Reading the Interface Between a Minibinder and a Bacteriophage Protein

The target is a bacteriophage protein from Enterobacterales, or possibly one domain of it: MEFTIKDIEYRAQKLDVFAQLKVSRKLLPLLAGILKDLRSGTVTIETALPGIAQSLSDISEEDLNAIIHPCLAMVSRKHGKTYNPIFTGGALMFDDIDLMAMLQIVGRVVGDSMGNFLRELQGSEPVALPAD

The starting design is a minibinder of 73 residues: SPEERARMMRLVEALEFLLWALDIIFDPIFALYMAAAGRPPTPEDEEEHRKTKRRLKKMIKEARERYEELEAQ

Here is the predicted structure of the unmutated complex.
């Protein structure tokens, strides 16, 4: 999928199945909780932060990087007619990708991987359950 | 304190990350929920979806603003 951040065009491939499972196990409960609070209209930055603090306390830096690095590895950005990888050898290849841009890129990869799965379920007949 | 400011900045960044991920999947989730209900969305369903989407985008903006406030301290 393609997206633009600060007028720069990016392209990302989907996470592989194992990366999707790892990311989903850590993120979906948090996303569901945030969505519930948003629907109720009771959430503010101040009320959301304690849950985020608990999640960060529970996740190791190693596990966090295990989510972030595979996402970045799926991404290239446009230069002329070609796309150049943004993350190689454990490092970002472009010094104009600040922390916020990096987080937006990772969020797009995660969201698109999960969103594509959900759209494929919609596009299929809901009663079709192949056993194979 | 500078340690508390840094901790709060990390928390706000993490929140913004989760909000952006949610924003990307928000419409597919609504469509899946309607398909599971076995009926087309009513005007009330669509209005609730729009209201929640507006709150989500507002909270993304607020998270960015909060981060910038902390950064400027």
């Amino acid at each position: 999928m393609e997206f633009t951040i600060k007028d720069i065009e990016y392209r990302a491939q989907k996470l592989d199945v194992f990366a999707q499972l790892k990311v989903s196990r850590k993120l979906l409960p948090l996303l569901a909780g945030i969505l519930k609070d948003l629907r109720s209209g009771t959430v503010t930055i101040e009320t959301a932060l304690p849950g985020i603090a608990q999640s960060l306390s529970d996740i190791s830096e190693e596990d966090l990087n295990a989510i972030i690095h595979p996402c970045l590895a799926m991404v290239s950005r446009k230069h002329g007619k070609t796309y150049n990888p943004i993350f190689t050898g454990g490092a970002l290849m472009f010094d104009d990708i600040d922390l916020m841009a990096m987080l937006q890129i990772v969020g797009r990869v995660v969201g698109d991987s999960m969103g594509n799965f959900l759209r494929e379920l919609q596009g299929s007949e809901p009663v079709a359950l192949p056993a194979d | 304190s500078p340690e508390e400011r840094a901790r709060m900045m990390r928390l706000v960044e993490a929140l913004e990350f989760l909000l952006w991920a949610l924003d990307i999947i928000f419409d597919p989730i609504f469509a899946l929920y309607m398909a599971a209900a076995g009926r087309p969305p009513t005007p009330e369903d669509e209005e609730e979806h729009r209201k929640t989407k507006r709150r989500l985008k507002k909270m993304i903006k607020e998270a960015r603003e909060r981060y910038e406030e902390l950064e400027a301290q």

The site is a largely helical, hydrophobic surface. The binder's first helix lies along target residues such as Leu31, Ile34, Leu49, Ile52 and Leu103, while its second meets target Leu38, Arg39 and the loop leading to Ile45. Every complex described here is a computed model, and every outcome is a prediction drawn from such models, with nothing measured. Each trial mutates the baseline, the best binder so far, and its mutations are carried forward only if the variant ranks better.

Trial 1. Binder Glu62 rests against target Ile45. What happens when its charge is reversed, with Glu62 to Lys?

Result: The mutation is predicted to be neutral. Lys62 still meets Ile45, while binder Met59 and Arg66 pick up target Leu38 and Ile45, respectively. The contact at position 62 probably uses the side chain's carbon stem, which either residue supplies.

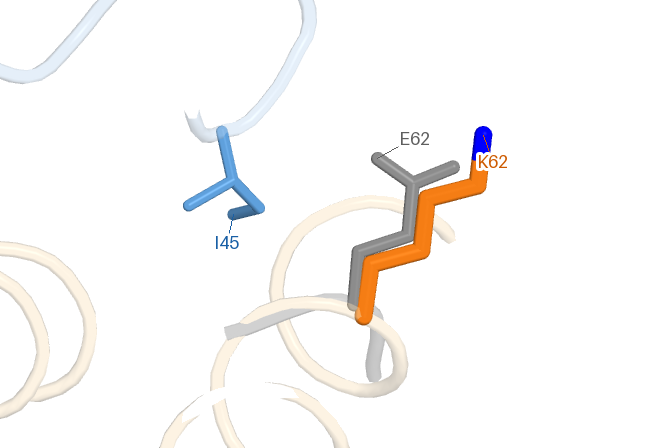
Glu62 to Lys beside target Ile45, with the old side chain gray, the new one orange and the target residue blue. Only one of the repeated predictions is pictured each time, with dashes for its possible hydrogen bonds; the description keeps to bonds found in a majority of the models.

Trial 2. Binder Leu18 sits among target Leu30, Leu31 and Ile34, and binder Arg64 grazes target Met100. How do Leu18 to Phe and Arg64 to Tyr fare together?

Result: The pair scores below the baseline. Phe18 trades target Leu30 for Ile52, Tyr64 has no lasting contact, and binder Leu11, Ile24 and Ile25 lose some packing. A bulky ring at position 18 may shift the helix, though the two mutations are not separated.

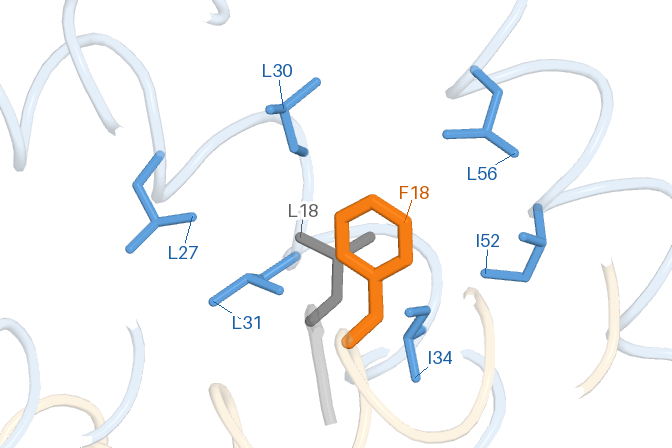
Leu18 to Phe among target Leu30, Leu31, Ile34 and Ile52.

Trial 3. Binder Ala14 touches target Leu56, and binder Leu15 nestles among target Ile45, Ala48, Leu49 and Ile52. What follows from Ala14 to Ser with Leu15 to Tyr?

Result: The variant ranks worse. Its placement on the target is too uncertain for contacts to be read. Both mutations bring hydroxyl groups to a nonpolar patch, and tyrosine adds bulk, so either could be responsible.

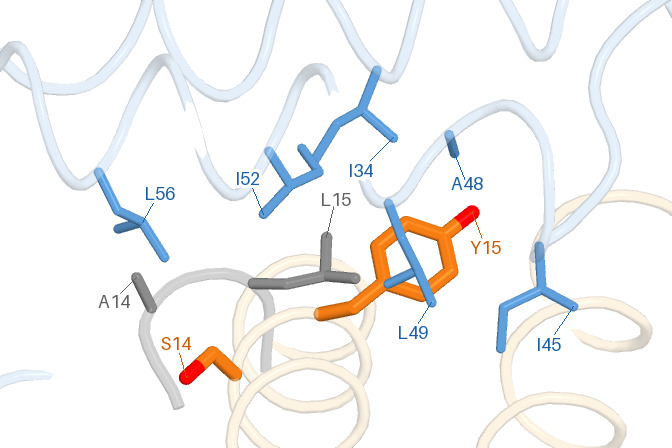
Leu15 to Tyr and Ala14 to Ser near target Ile45, Leu49, Ile52 and Leu56.

Trial 4. Binder Arg64, on the second helix, only brushes target Met100. Does Arg64 to Glu make a difference?

Result: The ranking is essentially unchanged. Glu64 makes glancing contact with target Gln104, suggesting a position too peripheral for charge to matter much.

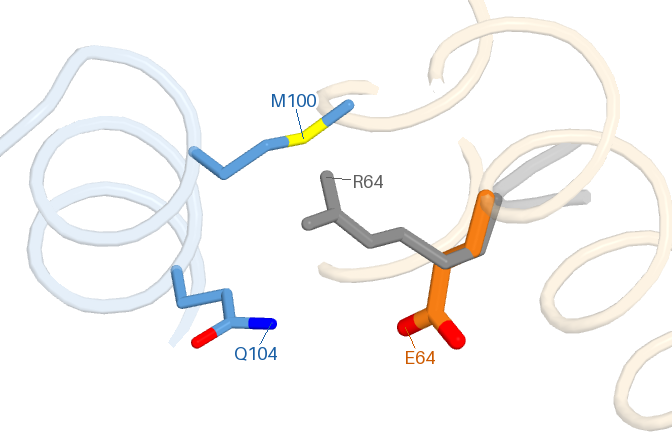
Arg64 to Glu with target Met100 and Gln104.

Trial 5. Binder Met59 lies across target Val43, Thr44 and Ile45. What should we expect of Met59 to Arg?

Result: The mutation is predicted to be severely damaging, and no reliable bound arrangement emerges. Arginine is long and flexible like methionine, but its charged tip is probably costly to bury against valine and isoleucine.

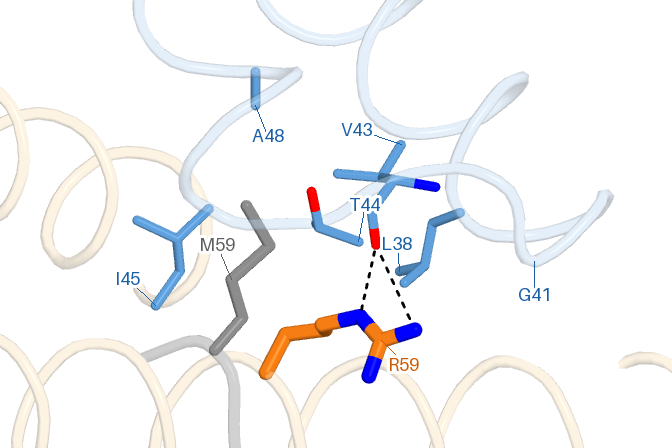
Met59 to Arg near target Val43, Thr44 and Ile45.

Trial 6. Binder Leu11 contacts target Ile52, Ala53 and Leu56. How does the interface respond to a shorter side chain, Leu11 to Val?

Result: The change is predicted to be tolerated, with no advantage. Val11 keeps Ile52 and Ala53 and exchanges target Leu56 for Leu49. This patch seems broad enough to accept either hydrophobic shape.

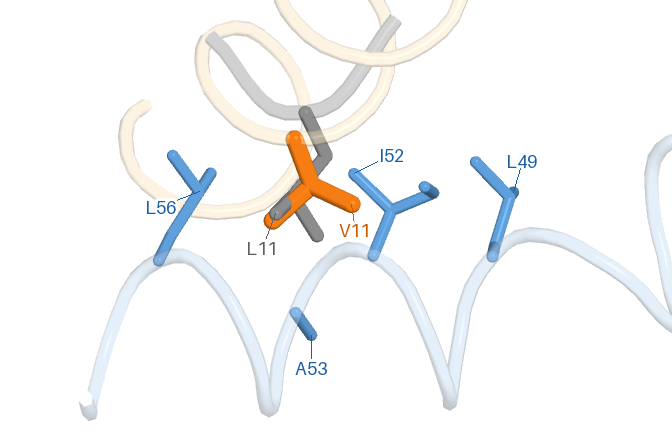
Leu11 to Val among target Leu49, Ile52, Ala53 and Leu56.

Trial 7. Binder Glu13 lies against target Leu99 and Leu103. What does Glu13 to Ala do?

Result: The modelled interface improves, and Ala13 enters the baseline. It retains only the Leu99 contact, while binder Leu22 gains target Leu31. The likely benefit is that a carboxylate no longer has to shed water beside leucines, which offer it no polar partner.

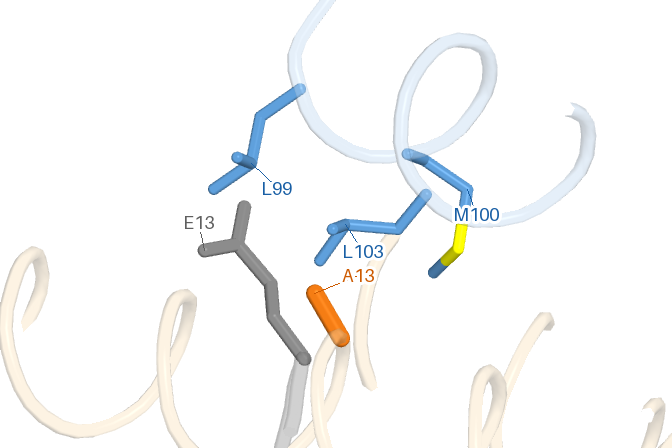
Glu13 to Ala beside target Leu99, Met100 and Leu103.

Trial 8. Binder Arg55 hydrogen-bonds to the backbone of target Leu38 and Arg39, and binder Tyr67 leans on target Met100. Where do Arg55 to Lys and Tyr67 to Ala leave the design?

Result: It ranks worse than the baseline. Lys55 bonds only to Leu38, Ala67 makes no steady contact, and the binder's first helix loses some packing. Lysine's more limited hydrogen bonding, the missing ring, or both may account for the decline.

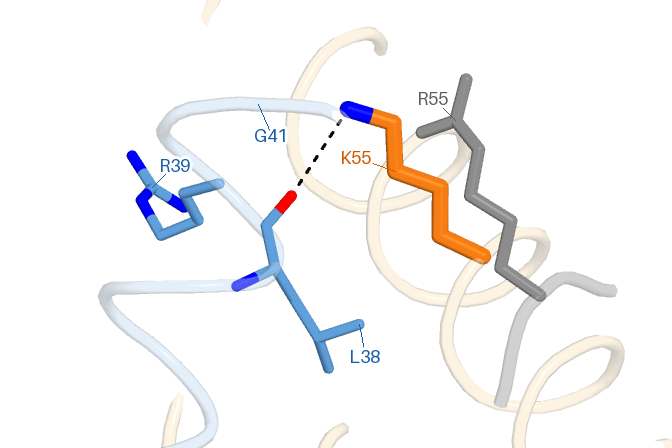
Arg55 to Lys with target Leu38, Arg39 and Gly41.

Trial 9. With binder Leu18 against target Leu30, Leu31 and Ile34, and binder Tyr67 against target Met100, what comes of Leu18 to Lys plus Tyr67 to Phe?

Result: The variant scores far below the baseline and cannot be placed on the target with confidence. Burying a charge at position 18 seems a likelier cause than removing a hydroxyl at 67, although neither is tested alone.

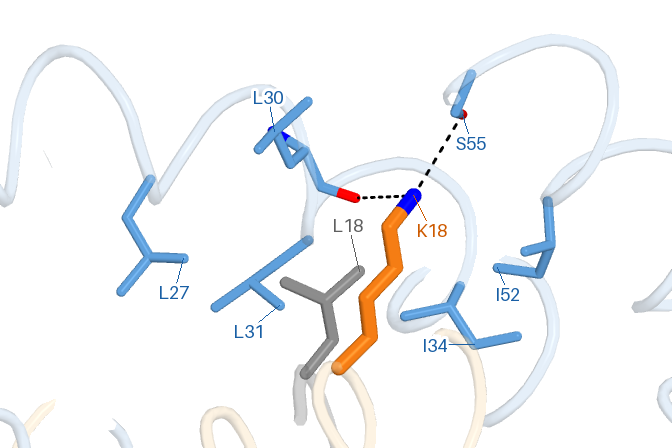
Leu18 to Lys among target Leu27, Leu30, Leu31 and Ile34.

Trial 10. Binder Phe17 spans target Leu27, Leu103, Val106, Gly107 and Val110, while binder Met59 meets target Val43 and Ile45. How do Phe17 to Ile and Met59 to Val compare?

Result: The modelled interface deteriorates. Ile17 keeps only Leu103, and Val59 only Val43. Both remain hydrophobic, so the loss plausibly reflects insufficient reach at one or both positions.

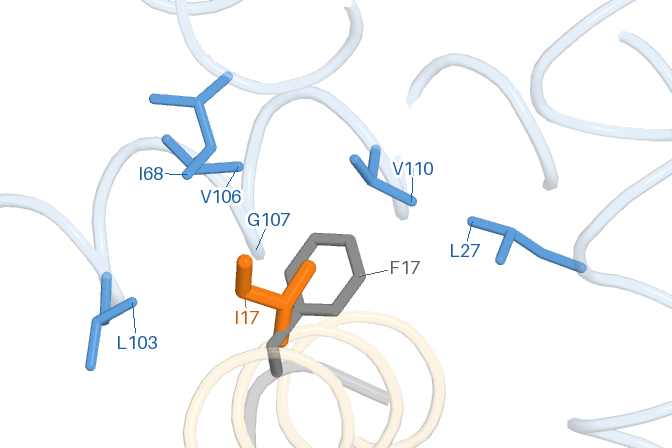
Phe17 to Ile among target Leu27, Leu103, Val106 and Val110.

Trial 11. Binder Tyr33 has no consistent partner on the target, and binder Arg64 now skims target Gln104. What is the effect of Tyr33 to Glu with Arg64 to Gln?

Result: The pair is predicted to be beneficial, and both mutations join the baseline. Glu33 forms a salt bridge with target Arg39, while Gln64 stays marginal. Binder Ile29 and Leu32 gain target Leu35 and Leu121, respectively, though some contacts lapse, including binder Arg55's bond to the Arg39 backbone. The new charge pair is the most plausible contributor, but this trial alone cannot establish that.

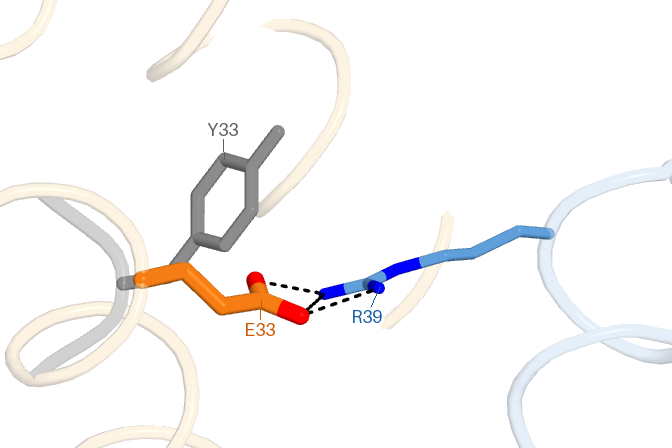
Tyr33 to Glu beside target Arg39.

Trial 12. Binder Glu33 pairs with target Arg39. What if an aromatic ring takes its place, through Glu33 to Phe?

Result: The design ranks far worse. Phe33 finds no stable contact and binder Ile29 loses target Leu35, although binder Arg55 regains its bond to the Arg39 backbone. This single mutation isolates position 33 and supports the inference that the salt bridge matters.

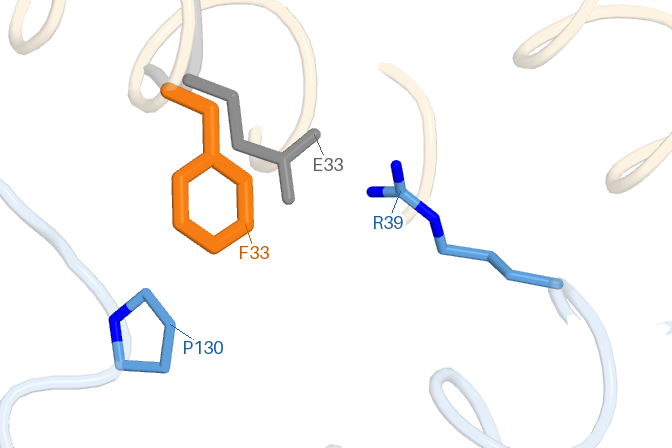
Glu33 to Phe with target Arg39 and Pro130.

Trial 13. Binder Leu15 occupies the hollow formed by target Ile45, Ala48, Leu49 and Ile52, and binder Arg55 bonds to the backbone of target Leu38. Which way do Leu15 to Val and Arg55 to Asp move the design?

Result: Together they are predicted to be deleterious. Val15 reaches only Leu49 and Ile52, and Asp55 touches Leu38 without a hydrogen bond. Valine may underfill the hollow, and a charged aspartate side chain cannot donate to a backbone carbonyl, so both could contribute.

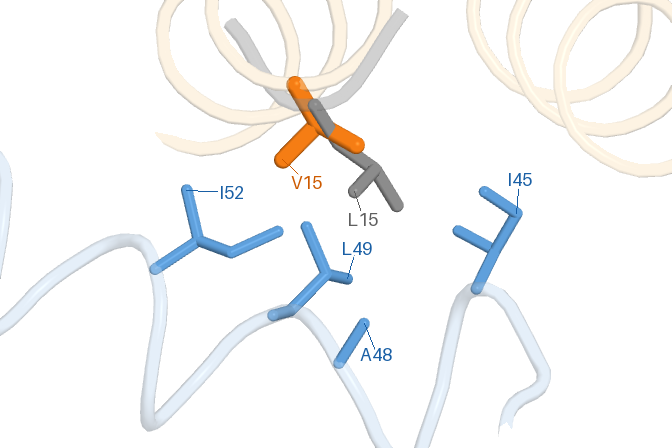
Leu15 to Val among target Ile45, Ala48, Leu49 and Ile52.

Trial 14. Binder Ala21 touches target Leu31, and binder Gln64 just reaches target Gln104. What about Ala21 to Val together with Gln64 to Arg?

Result: This variant scores above the baseline and replaces it. Val21 keeps Leu31 and adds target Gly107 and Val110, while Arg64 remains at the fringe. Valine probably fills space that alanine leaves open. The neutral result at position 64 in trial 4 favors that reading without proving it.

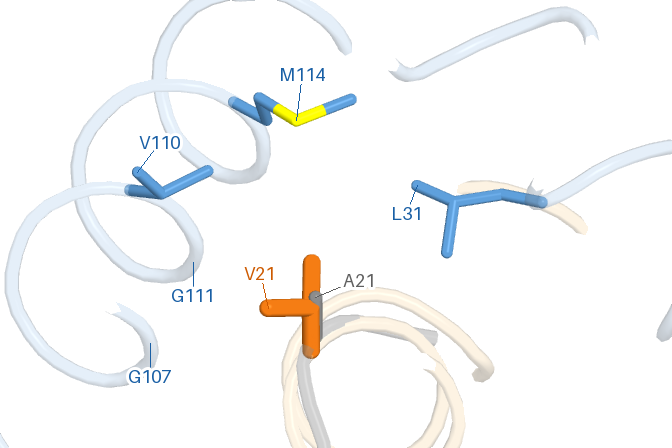
Ala21 to Val near target Leu31, Gly107 and Val110.

Trial 15. Binder Glu62 still lies against target Ile45. How does Glu62 to Lys behave in the present baseline?

Result: It again scores about level and is not kept. Lys62 preserves the Ile45 contact, and binder Thr52 loses target Arg39 at no evident cost. The sign of the charge at position 62 appears unimportant.

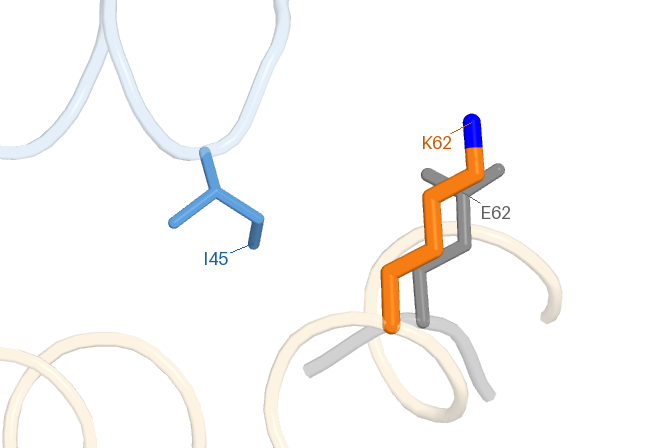
Glu62 to Lys next to target Ile45.

Trial 16. Binder Val12 touches target Leu49, which binder Leu15 also contacts along with target Ile45, Ala48 and Ile52. What happens when bulk is redistributed by Val12 to Phe and Leu15 to Val?

Result: The combination scores below the baseline. Phe12 covers Ile45 and Leu49, but Val15 holds only Ile52, and packing shifts elsewhere. A larger neighbor apparently cannot stand in for leucine at position 15, though the ring may carry a cost of its own.

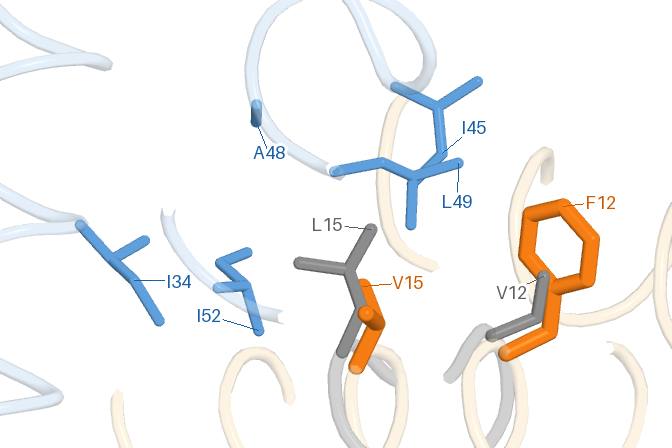
Leu15 to Val and Val12 to Phe near target Ile45, Ala48, Leu49 and Ile52.

Trial 17. Binder Leu15 remains surrounded by target Ile45, Ala48, Leu49 and Ile52. How does Leu15 to Lys fare by itself?

Result: The modelled interface deteriorates sharply. Lys15 still lies against Ile45, Leu49 and Ile52, and even hydrogen-bonds to the Ile45 backbone. That bond presumably cannot repay the cost of moving a charge out of water into a hydrophobic hollow.

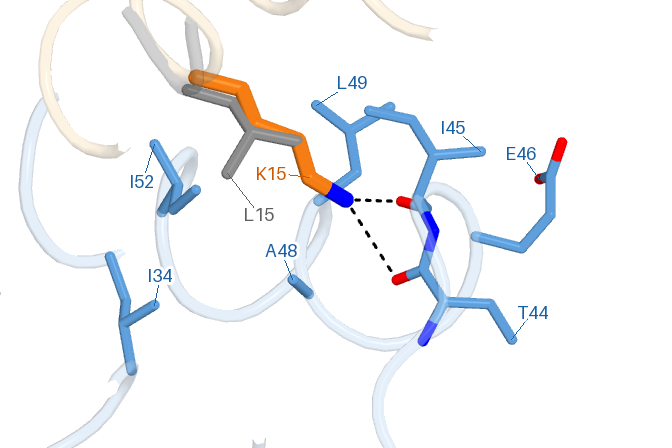
Leu15 to Lys among target Ile45, Ala48, Leu49 and Ile52.

Trial 18. Binder Trp20 lies over target Gly107 and Arg108, and binder Phe26 presses on target Leu35. What do Trp20 to Phe and Phe26 to Leu bring?

Result: The pair is predicted to be advantageous, and both are carried forward. Phe20 keeps those partners and adds target Gln104, Leu26 only grazes Leu35, and binder Thr52 loses target Leu38 and Arg39. Smaller side chains may let the helix settle more easily, but the contacts do not explain the gain or assign it to either mutation.

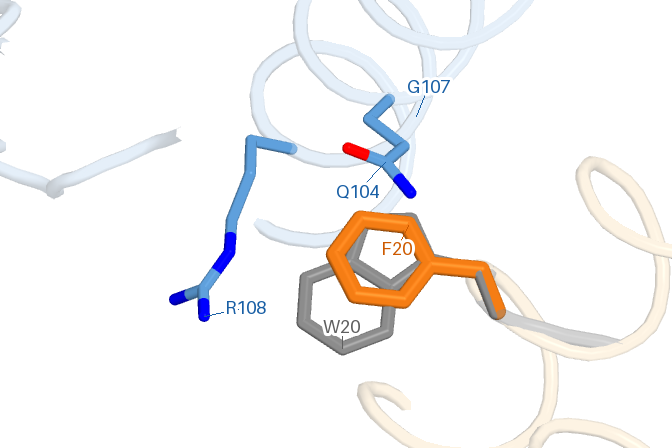
Trp20 to Phe beside target Gln104, Gly107 and Arg108.

Trial 19. Binder Phe20 contacts target Gln104, Gly107 and Arg108, while binder Ala31 lightly touches target Gln122. How do Phe20 to Asp and Ala31 to Ser rank?

Result: They are predicted to be neutral, so the baseline stands. Asp20 merely brushes Gln104 and Ser31 stays marginal, while binder Leu26 and Thr52 settle against target Leu35 and Arg39, respectively. A ring at position 20 seems dispensable, perhaps because its surroundings are fairly polar.

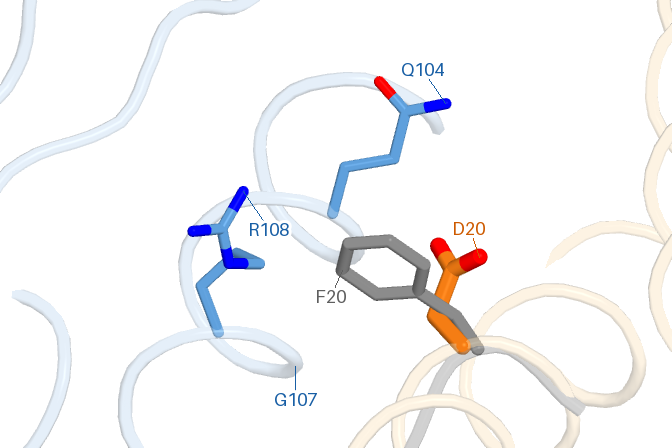
Phe20 to Asp beside target Gln104, Gly107 and Arg108.

The best design overall is the one from trial 18: SPEERARMMRLVAALEFLLFVLDIILDPIFALEMAAAGRPPTPEDEEEHRKTKRRLKKMIKEARERYEELEAQ

It ranks far better than the start, and its interface is predicted with confidence. It carries Glu13 to Ala, Trp20 to Phe, Ala21 to Val, Phe26 to Leu and Tyr33 to Glu, with position 64 back at its original arginine.

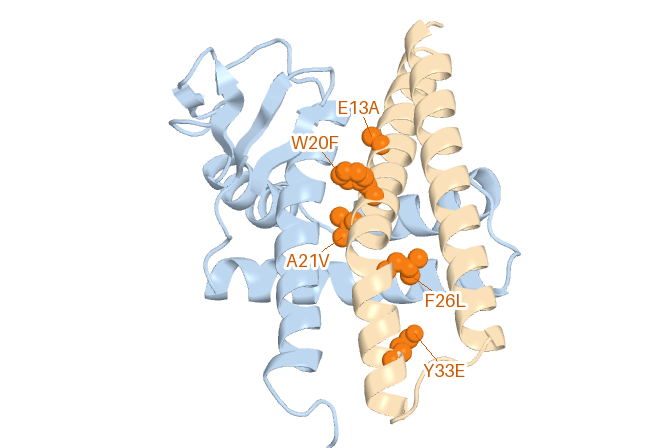
The final complex, with the target pale blue, the binder pale orange and the side chains that differ from the start as orange spheres.

What, then, does this target want from a binder? The predictions favor a well-fitted hydrophobic face on the first helix: Leu15 between target Ile45 and Ile52, Phe17 reaching target Leu27 and Val106, Leu18 against target Leu31 and Ile34, and Val21 beside target Val110. The size preferences at these positions come from paired mutations and are therefore tentative. At binder position 13, near target Leu99, small nonpolar alanine is favored over glutamate.

Around that face, the predictions favor binder Glu33 opposite target Arg39, a long nonpolar Met59 across target Val43 to Ile45, and probably Arg55 donating hydrogen bonds to the target backbone at Leu38 and Arg39. Binder positions 62 and 64 accept either charge, position 11 takes leucine or valine, and position 20 appears permissive.

The designs that rank far worse put a positive charge at binder position 15, 18 or 59, or replace Glu33 with a nonpolar ring. Shortening the central hydrophobic side chains, or putting rings at 15 or 18, also accompanies poorer predictions. Overall, the models favor nonpolar side chains of matching size where the target is nonpolar, and charges only where water or an opposite charge can meet them.